Designing a minibinder against a type VI secretion protein

The surface we are covering belongs to a type VI secretion protein from Enterobacteriaceae. It is a largely helical patch near the start of the chain, with exposed aromatic rings at its center and arginines around its rim. Our binder is a small helical protein of 94 residues.

Here is the target: MTKDIRVASYYAWARLHRDGESGLADGLELLAGLMQGFGEQLHPLRERSRRAAFDWLAGQRMLDSLSLYPEAGSTDALRISGALLLMEQAQEGTVPDALCGVLETVC

And here is the starting binder: GSRSFNSADELSAADLVEILEKYGFPLDKAADFFEKFMAYLAEIDDDDDEDAKEFLKAFGKVYKEFMSDELGYKLSEDEEEALDEDLEELLEEV

Backbone model:
Amino acid sequence: MTKDIRVASYYAWARLHRDGESGLADGLELLAGLMQGFGEQLHPLRERSRRAAFDWLAGQRMLDSLSLYPEAGSTDALRISGALLLMEQAQEGTVPDALCGVLETVC
Amino acid sequence: GSRSFNSADELSAADLVEILEKYGFPLDKAADFFEKFMAYLAEIDDDDDEDAKEFLKAFGKVYKEFMSDELGYKLSEDEEEALDEDLEELLEEV
Repeated sequence: MTKDIRVASYYAWARLHRDGESGLADGLELLAGLMQGFGEQLHPLRERSRRAAFDWLAGQRMLDSLSLYPEAGSTDALRISGALLLMEQAQEGTVPDALCGVLETVC
Repeated sequence: GSRSFNSADELSAADLVEILEKYGFPLDKAADFFEKFMAYLAEIDDDDDEDAKEFLKAFGKVYKEFMSDELGYKLSEDEEEALDEDLEELLEEV
């Protein structure tokens, strides 16, 4: 199965709406796993297109969606922060600073 | 319109969630839809999936199939054309 960062990012957002922060955590862990498992072989292969997918994930739509789901479970927040750190470890400089700032993690 | 290889607007060409919201797509089904879209992209035998045009064309195809197969709603010719125009507009933003 061809793996695509763009669609995995949309999936993570959609899981937030279906399942709340637990769903977002699942989606981001999937994305982190894809980045660690396939690295530079993930589609899209062009860096600008990959950057666009991560910029979308950190965009205003995600910020607005997060405001609808108050953070009651600290376990989900830890999973989300961990997934973002794994994504940055897999490919430094790929995860946008805005996403890291919104989710209070280091990129 | 040219390809958006070096366009500053390349980021906006892929906001597919905005399209779903415009047509009132049920957001609790969006995860299932994107799973189907990922599966479809994996079946494409062509490296053109990095081309924004081919990516959006794949989205439109899966959208129409998902609406019909999973939600029981077959888009009319006018609705299909409206969707295609919206996707083309995303591709051509400058």

Every structure here is a model, and every effect on binding comes from calculation rather than experiment.

Step 1. We begin with Asp28→Pro and Ala31→Phe, and the result is a far poorer predicted binder. The model finds no pose it trusts. Binder Ala31, in helix 2, normally nestles among target Tyr11, Ala14, Arg15 and Arg18. A phenyl ring may not fit there, and proline may distort the same helix.

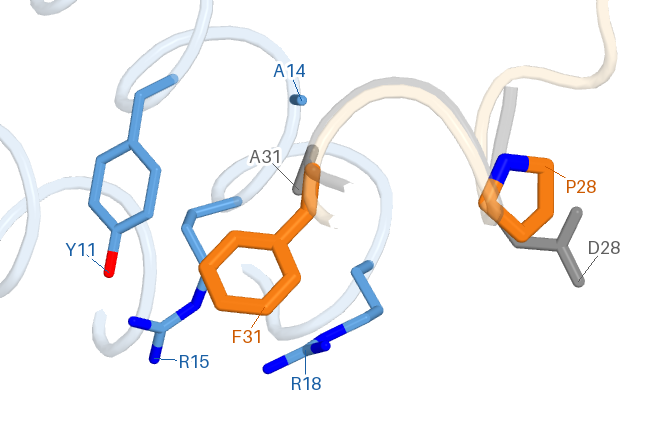
Ala31→Phe and Asp28→Pro near target Tyr11, Ala14, Arg15 and Arg18, with old side chains gray, new ones orange and target residues blue. Dashes in these pictures mark polar contacts in a single prediction; the text goes by what most predictions agree on, which may be fewer bonds.

Step 2. Val17→Ile with Phe37→His is predicted to bind more weakly. In helix 1, isoleucine keeps valine's partners, target Tyr10, Trp13, Trp56 and Arg61. In helix 2, the histidine gives up target Val7, as does binder Phe34, so a loosened hydrophobic patch may be the cost.

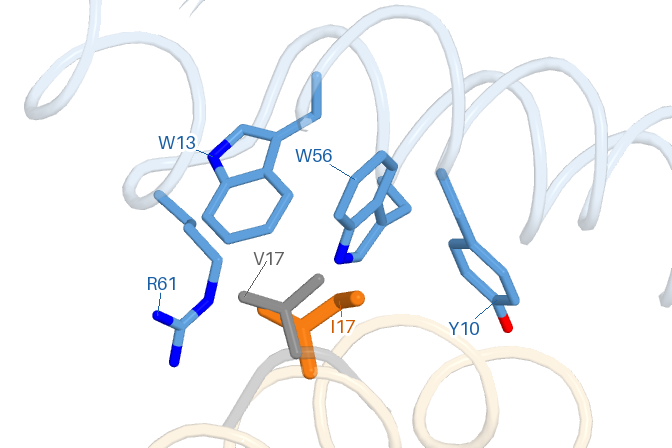
Val17→Ile among target Tyr10, Trp13, Trp56 and Arg61.

Step 3. Leu16→Pro and Asp51→Ser give a better predicted binder, which becomes the best design so far. Proline rests against target Tyr10, as leucine did, while position 51 has no lasting target contact either way. Binder Glu35 gains a salt bridge to target Arg18. Proline often suits the start of a helix, and may steady helix 1 here.

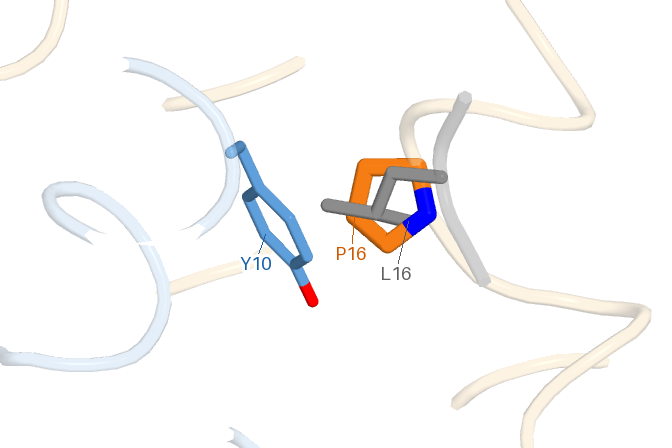
Leu16→Pro beside target Tyr10.

Step 4. With Pro16→Lys and Asp45→Ser, the design is less likely to bind, by the model. Lysine adds a hydrogen bond to target Tyr10, but binder Asp15 loses its own to target Trp56. Binder loop position 45 stays clear of the target. Perhaps proline's rigidity is worth more than the new bond.

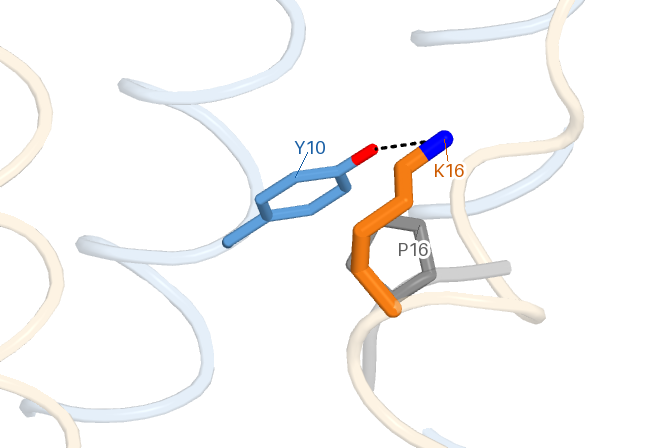
Pro16→Lys beside target Tyr10.

Step 5. Ala42→Val and Phe55→Ser leave predicted binding about the same, so we keep neither. Valine meets target Met1 just as alanine did. Serine, in helix 3, lets go of target Arg6 and Val7, but new salt bridges from binder Asp15 and Glu18 to target Arg61 may compensate.

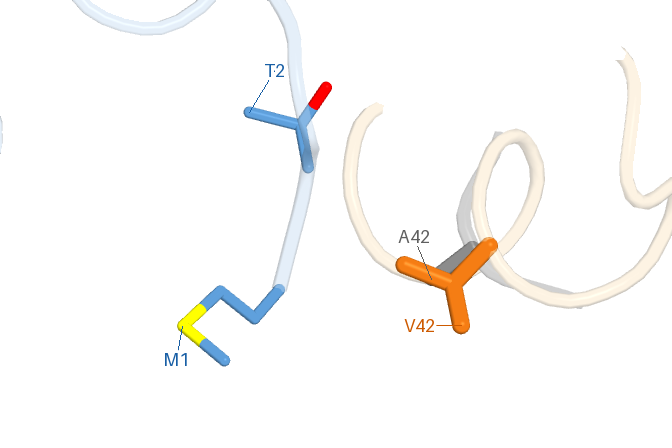
Ala42→Val near target Met1 and Thr2.

Step 6. The calculation strongly disfavors Pro16→Gln together with Phe34→Ile. No reliable pose emerges. Binder Phe34 had lain against target Tyr10 and Tyr11, and a branched side chain may be a poor substitute for its flat ring. The proline goes too, so we cannot separate the causes.

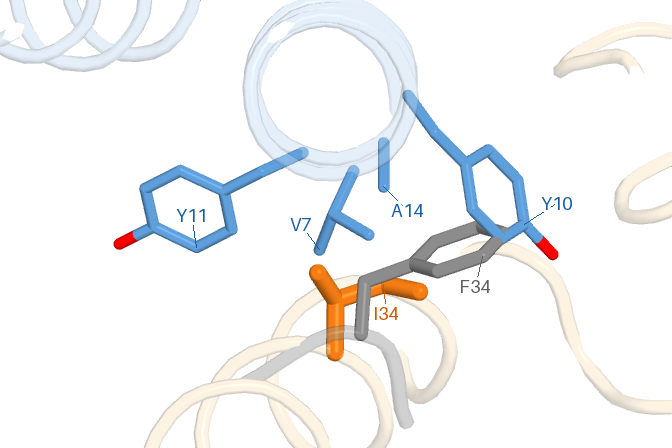
Phe34→Ile with target Val7, Tyr10, Tyr11 and Ala14.

Step 7. Glu18→Asp and Glu89→Lys make little predicted difference, and are set aside. The shorter acid turns a glancing contact with target Arg61 into a salt bridge, but binder Glu35 loses its bridge to target Arg18, possibly an even trade. Position 89, in helix 4, is off the interface.

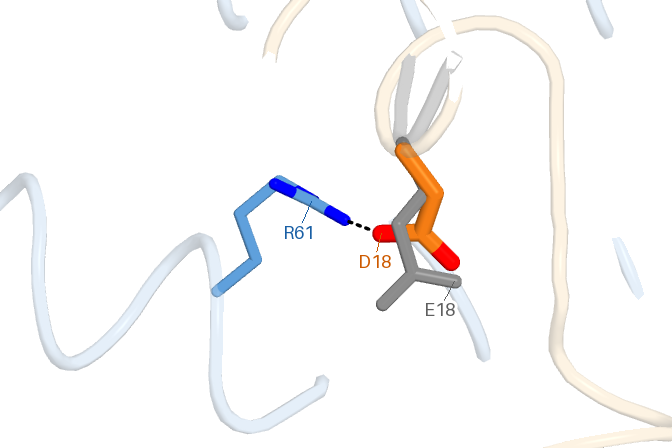
Glu18→Asp beside target Arg61.

Step 8. Next come Glu18→Asn, Phe37→Tyr and Phe55→Ile, with predicted binding essentially unchanged and nothing carried forward. Asparagine hydrogen-bonds to target Arg61, tyrosine keeps target Val7, and isoleucine moves from target Arg6 and Val7 to Asp4. Binder position 55 seems tolerant, having now taken two quite different replacements.

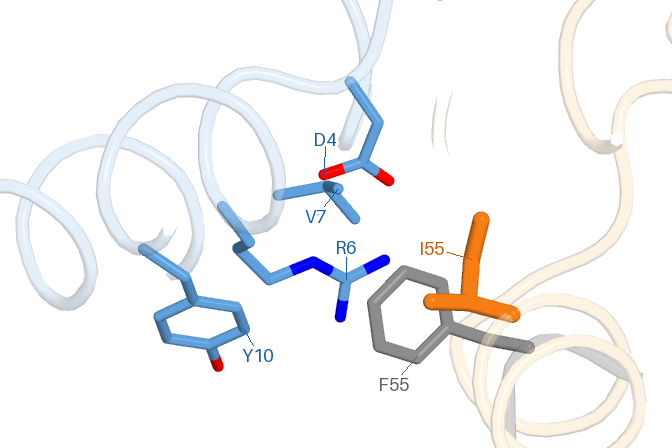
Phe55→Ile with target Asp4, Arg6, Val7 and Tyr10.

Step 9. Glu18→Asp, Ala52→Phe and Glu85→Lys are predicted to bind more tightly, and we carry all three forward. Binder Asp18 and Asp15 both form salt bridges with target Arg61. The new Phe52, in helix 3, only grazes target Arg6, but binder Phe55 now reaches target Tyr10, and binder Leu41 reaches target Val7. Lys85 has no steady partner on the target. Asp18 brought no net gain in step 7, so its companions probably contribute.

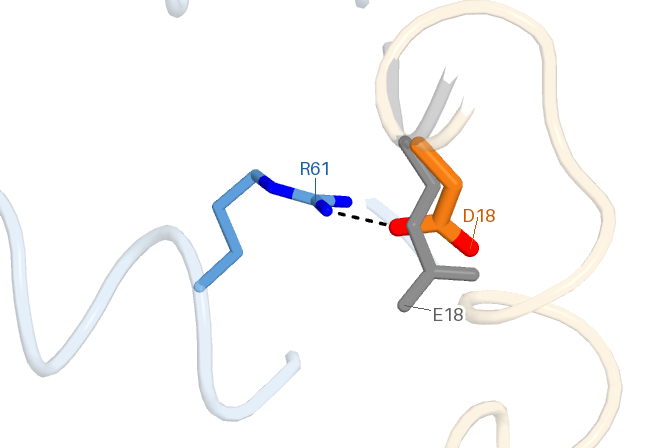
Glu18→Asp next to target Arg61.

Step 10. Asp15→Glu, Glu35→Ser and Asp46→Glu make a poorer predicted binder. Glu15, just before helix 1, holds on to target Trp56 but loses the salt bridge to target Arg61. Ser35 appears too short for glutamate's hydrogen bond to target Tyr11, and binder position 46 loses a faint contact with target Lys3.

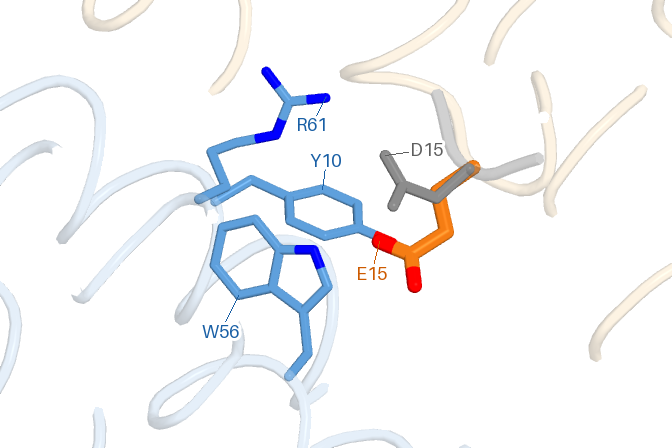
Asp15→Glu with target Tyr10, Trp56 and Arg61.

Step 11. The model rates Ser12→Thr plus Leu27→Met less likely to bind. Binder position 12 stays out of contact. Leu27, in helix 2, touches both target Trp13 and His17, while methionine keeps only Trp13. The bridge from binder Asp15 to target Arg61 also goes. Leucine's branched shape may fill this spot better.

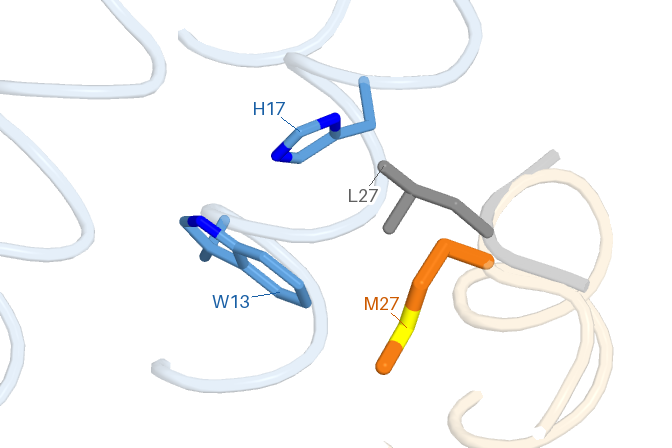
Leu27→Met beside target Trp13 and His17.

Step 12. Glu21→Trp, Phe34→Met and Met38→His are disfavored by the calculation. The binder shifts, and tryptophan trades a salt bridge with target Arg61 for a broad contact with target Trp13, Arg61 and Asp64. Met34 loses target Val7. His38 hydrogen-bonds to target Thr2 but abandons target Val7, Ala8, Tyr11 and Leu30. The new contacts apparently cannot repay the lost hydrophobic packing and charge pairing.

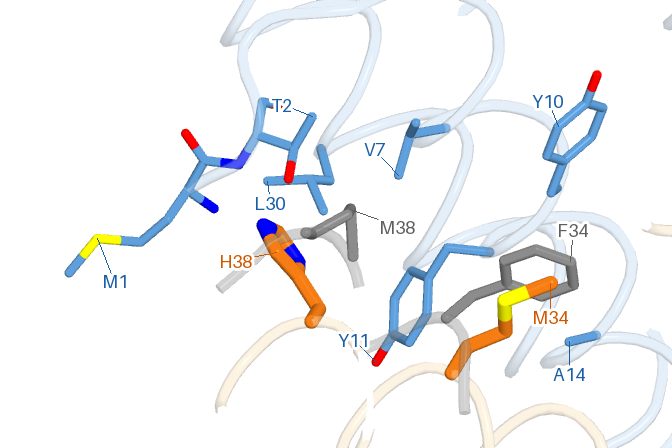
Met38→His and Phe34→Met near target Thr2, Val7, Tyr10 and Tyr11.

Step 13. For Phe34→Tyr, Glu35→Gln and Ala42→Phe, predicted binding is much weaker. Tyr34 keeps target Tyr10 and Tyr11 but loses Val7, and Gln35 drops the hydrogen bond to target Tyr11. Phe42 adds a contact with target Lys3. These modest differences do not fully explain so large a fall.

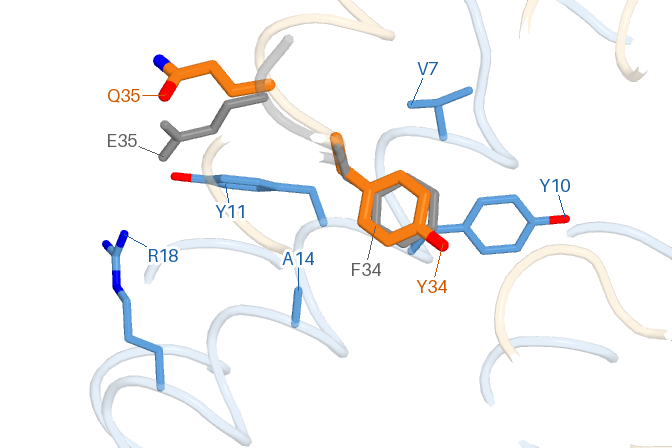
Phe34→Tyr and Glu35→Gln near target Val7, Tyr10, Tyr11 and Arg18.

Step 14. Asp45→Ser and Glu50→Ile yield a poorer predicted binder. Serine just brushes target Thr2. Isoleucine, in helix 3, leaves target His43 and only skims Arg6, while binder Met38 loses target Ala8 and Leu30. Removing two acids may hurt beside this basic part of the target.

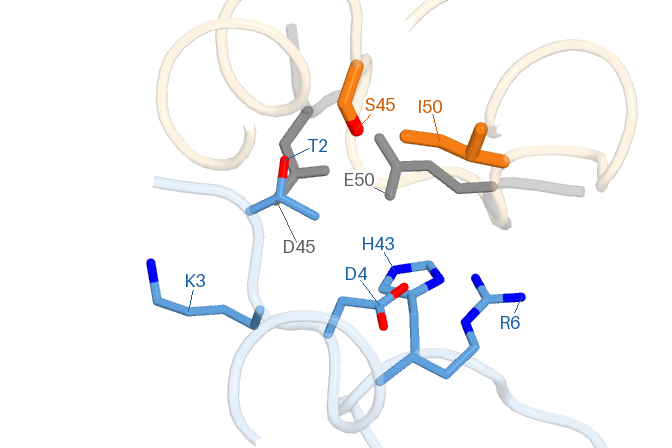
Glu50→Ile and Asp45→Ser near target Thr2, Arg6 and His43.

Step 15. Phe37→Leu with Leu41→Glu is favored by the calculation, giving a new best design so far. Both positions let go of target Val7, and the binder settles differently. Binder Ala30 and Phe34 now reach target Ala14, and binder Asp48 hydrogen-bonds to target His43. The gain seems to come from this reseating, since the new side chains hardly meet the target.

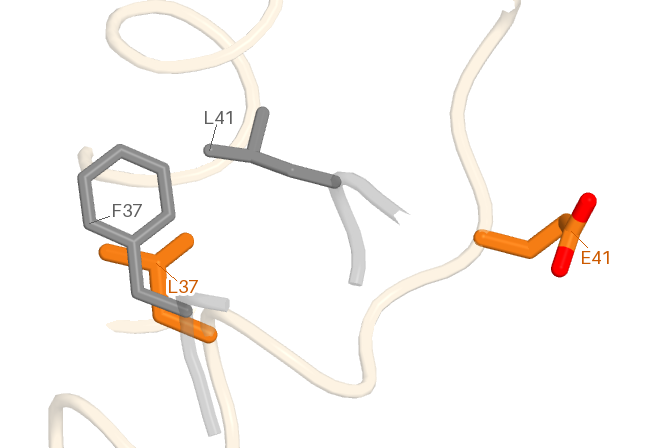
Leu41→Glu and Phe37→Leu, with the old binder laid onto the new pose and no target residue close enough to draw.

Step 16. With Ala14→Gly, Pro16→Glu and Phe52→Val in the binder, we predict weaker binding. Glycine's backbone and the glutamate both hydrogen-bond to target Tyr10. But the pose moves, and binder Asp15 loses its bonds to target Trp56 and Arg61. Valine also forfeits the contacts Phe52 had by now made with target Arg6 and Tyr10. As in step 4, extra hydrogen bonding seems a poor exchange.

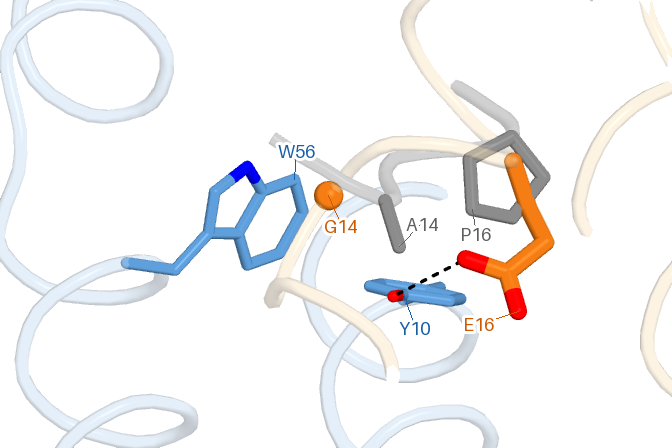
Pro16→Glu and Ala14→Gly near target Tyr10 and Trp56.

Step 17. Asp15→Leu, Phe34→Ser and Asp46→Phe leave the design far less likely to bind, by the model. The binder cannot be placed with confidence. Leucine lacks Asp15's means of bonding to target Trp56 and Arg61, and serine has no ring to cover target Tyr10 and Ala14. Either could matter, as could the bulk added near target His43 and Leu45.

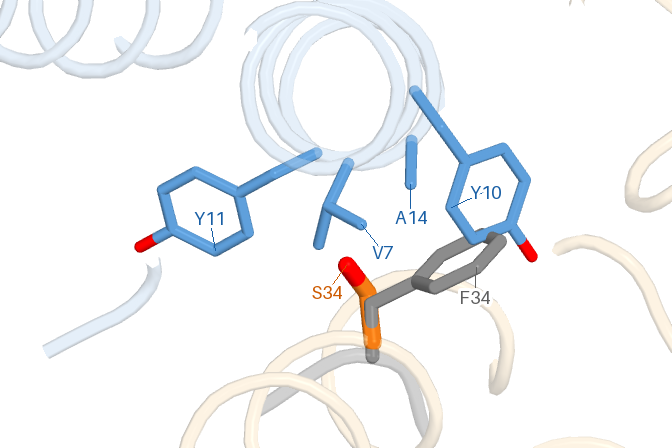
Phe34→Ser with target Val7, Tyr10, Tyr11 and Ala14.

Step 18. Asp28→Gln and Leu37→Arg produce a much poorer predicted binder. Again there is no trustworthy pose. Binder Asp28 only grazed target His17 and Arg18, and Leu37 only grazed target Met1, so contacts explain little. Both changes make the binder more positive, which may be unwelcome at an arginine-rich surface.

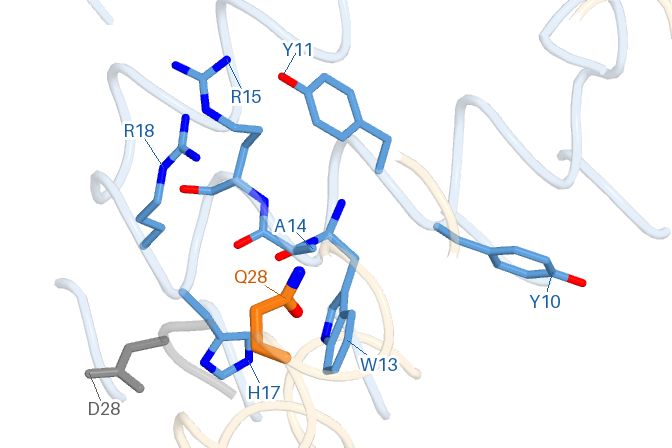
Asp28→Gln, with the variant laid onto the earlier pose, near target Trp13, Arg15, His17 and Arg18.

Step 19. Glu35→Tyr and Asp48→Gly are predicted to bind far more weakly. Tyrosine still touches target Tyr11, but without glutamate's hydrogen bond or its salt bridge to target Arg18. Glycine, in helix 3, gives up hydrogen bonds to target His43 and the backbone of target Leu45 and Arg46. The binder shifts, plausibly because two polar anchors go at once.

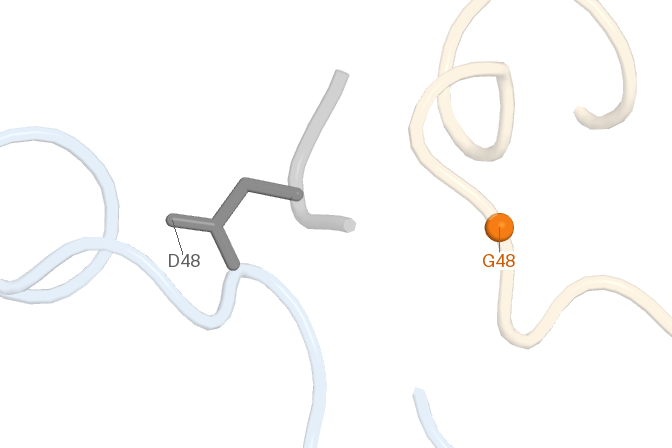
Asp48→Gly, with the old binder laid onto the new pose and no target residue near enough to show.

The best design overall is the one from step 15, a far better predicted binder than the start, with a confidently modelled interface. It carries Leu16→Pro, Glu18→Asp, Phe37→Leu, Leu41→Glu, Asp51→Ser, Ala52→Phe and Glu85→Lys.

Its sequence is: GSRSFNSADELSAADPVDILEKYGFPLDKAADFFEKLMAYEAEIDDDDDESFKEFLKAFGKVYKEFMSDELGYKLSEDEEEALDKDLEELLEEV

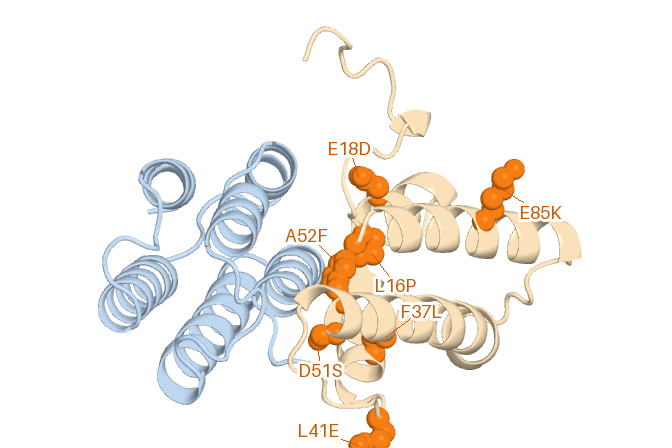
The whole final complex, with the target pale blue, the binder pale orange and side chains that differ from the start as orange spheres.

So what does this target want? Our changes came in groups, so single positions are judged by inference. At the center, the predictions favor hydrophobic cover for target Val7, Tyr10, Tyr11, Trp13 and Ala14. The binder supplies it with a rigid Pro16, aliphatic Val17, Leu27 and Met38, small Ala30 and Ala31, and aromatic Phe34 and Phe52. Position 55 appears more forgiving.

Around the rim, they favor acids. Binder Asp15, Asp18 and Glu21 pair with target Arg61, and binder Asp32 and Glu35 with target Arg18. Binder Asp48 and Asp49 hold the target loop from His43 to Arg46. Asp15 and Glu35 do double duty, hydrogen-bonding to target Trp56 and Tyr11 respectively.

The predictions argue against replacing binder Pro16, Asp28, Phe34 or Glu35, since every variant that did so fell behind. They also caution against bulk at position 31, positive charge at 37, and new hydrogen bonds bought at the expense of existing anchors.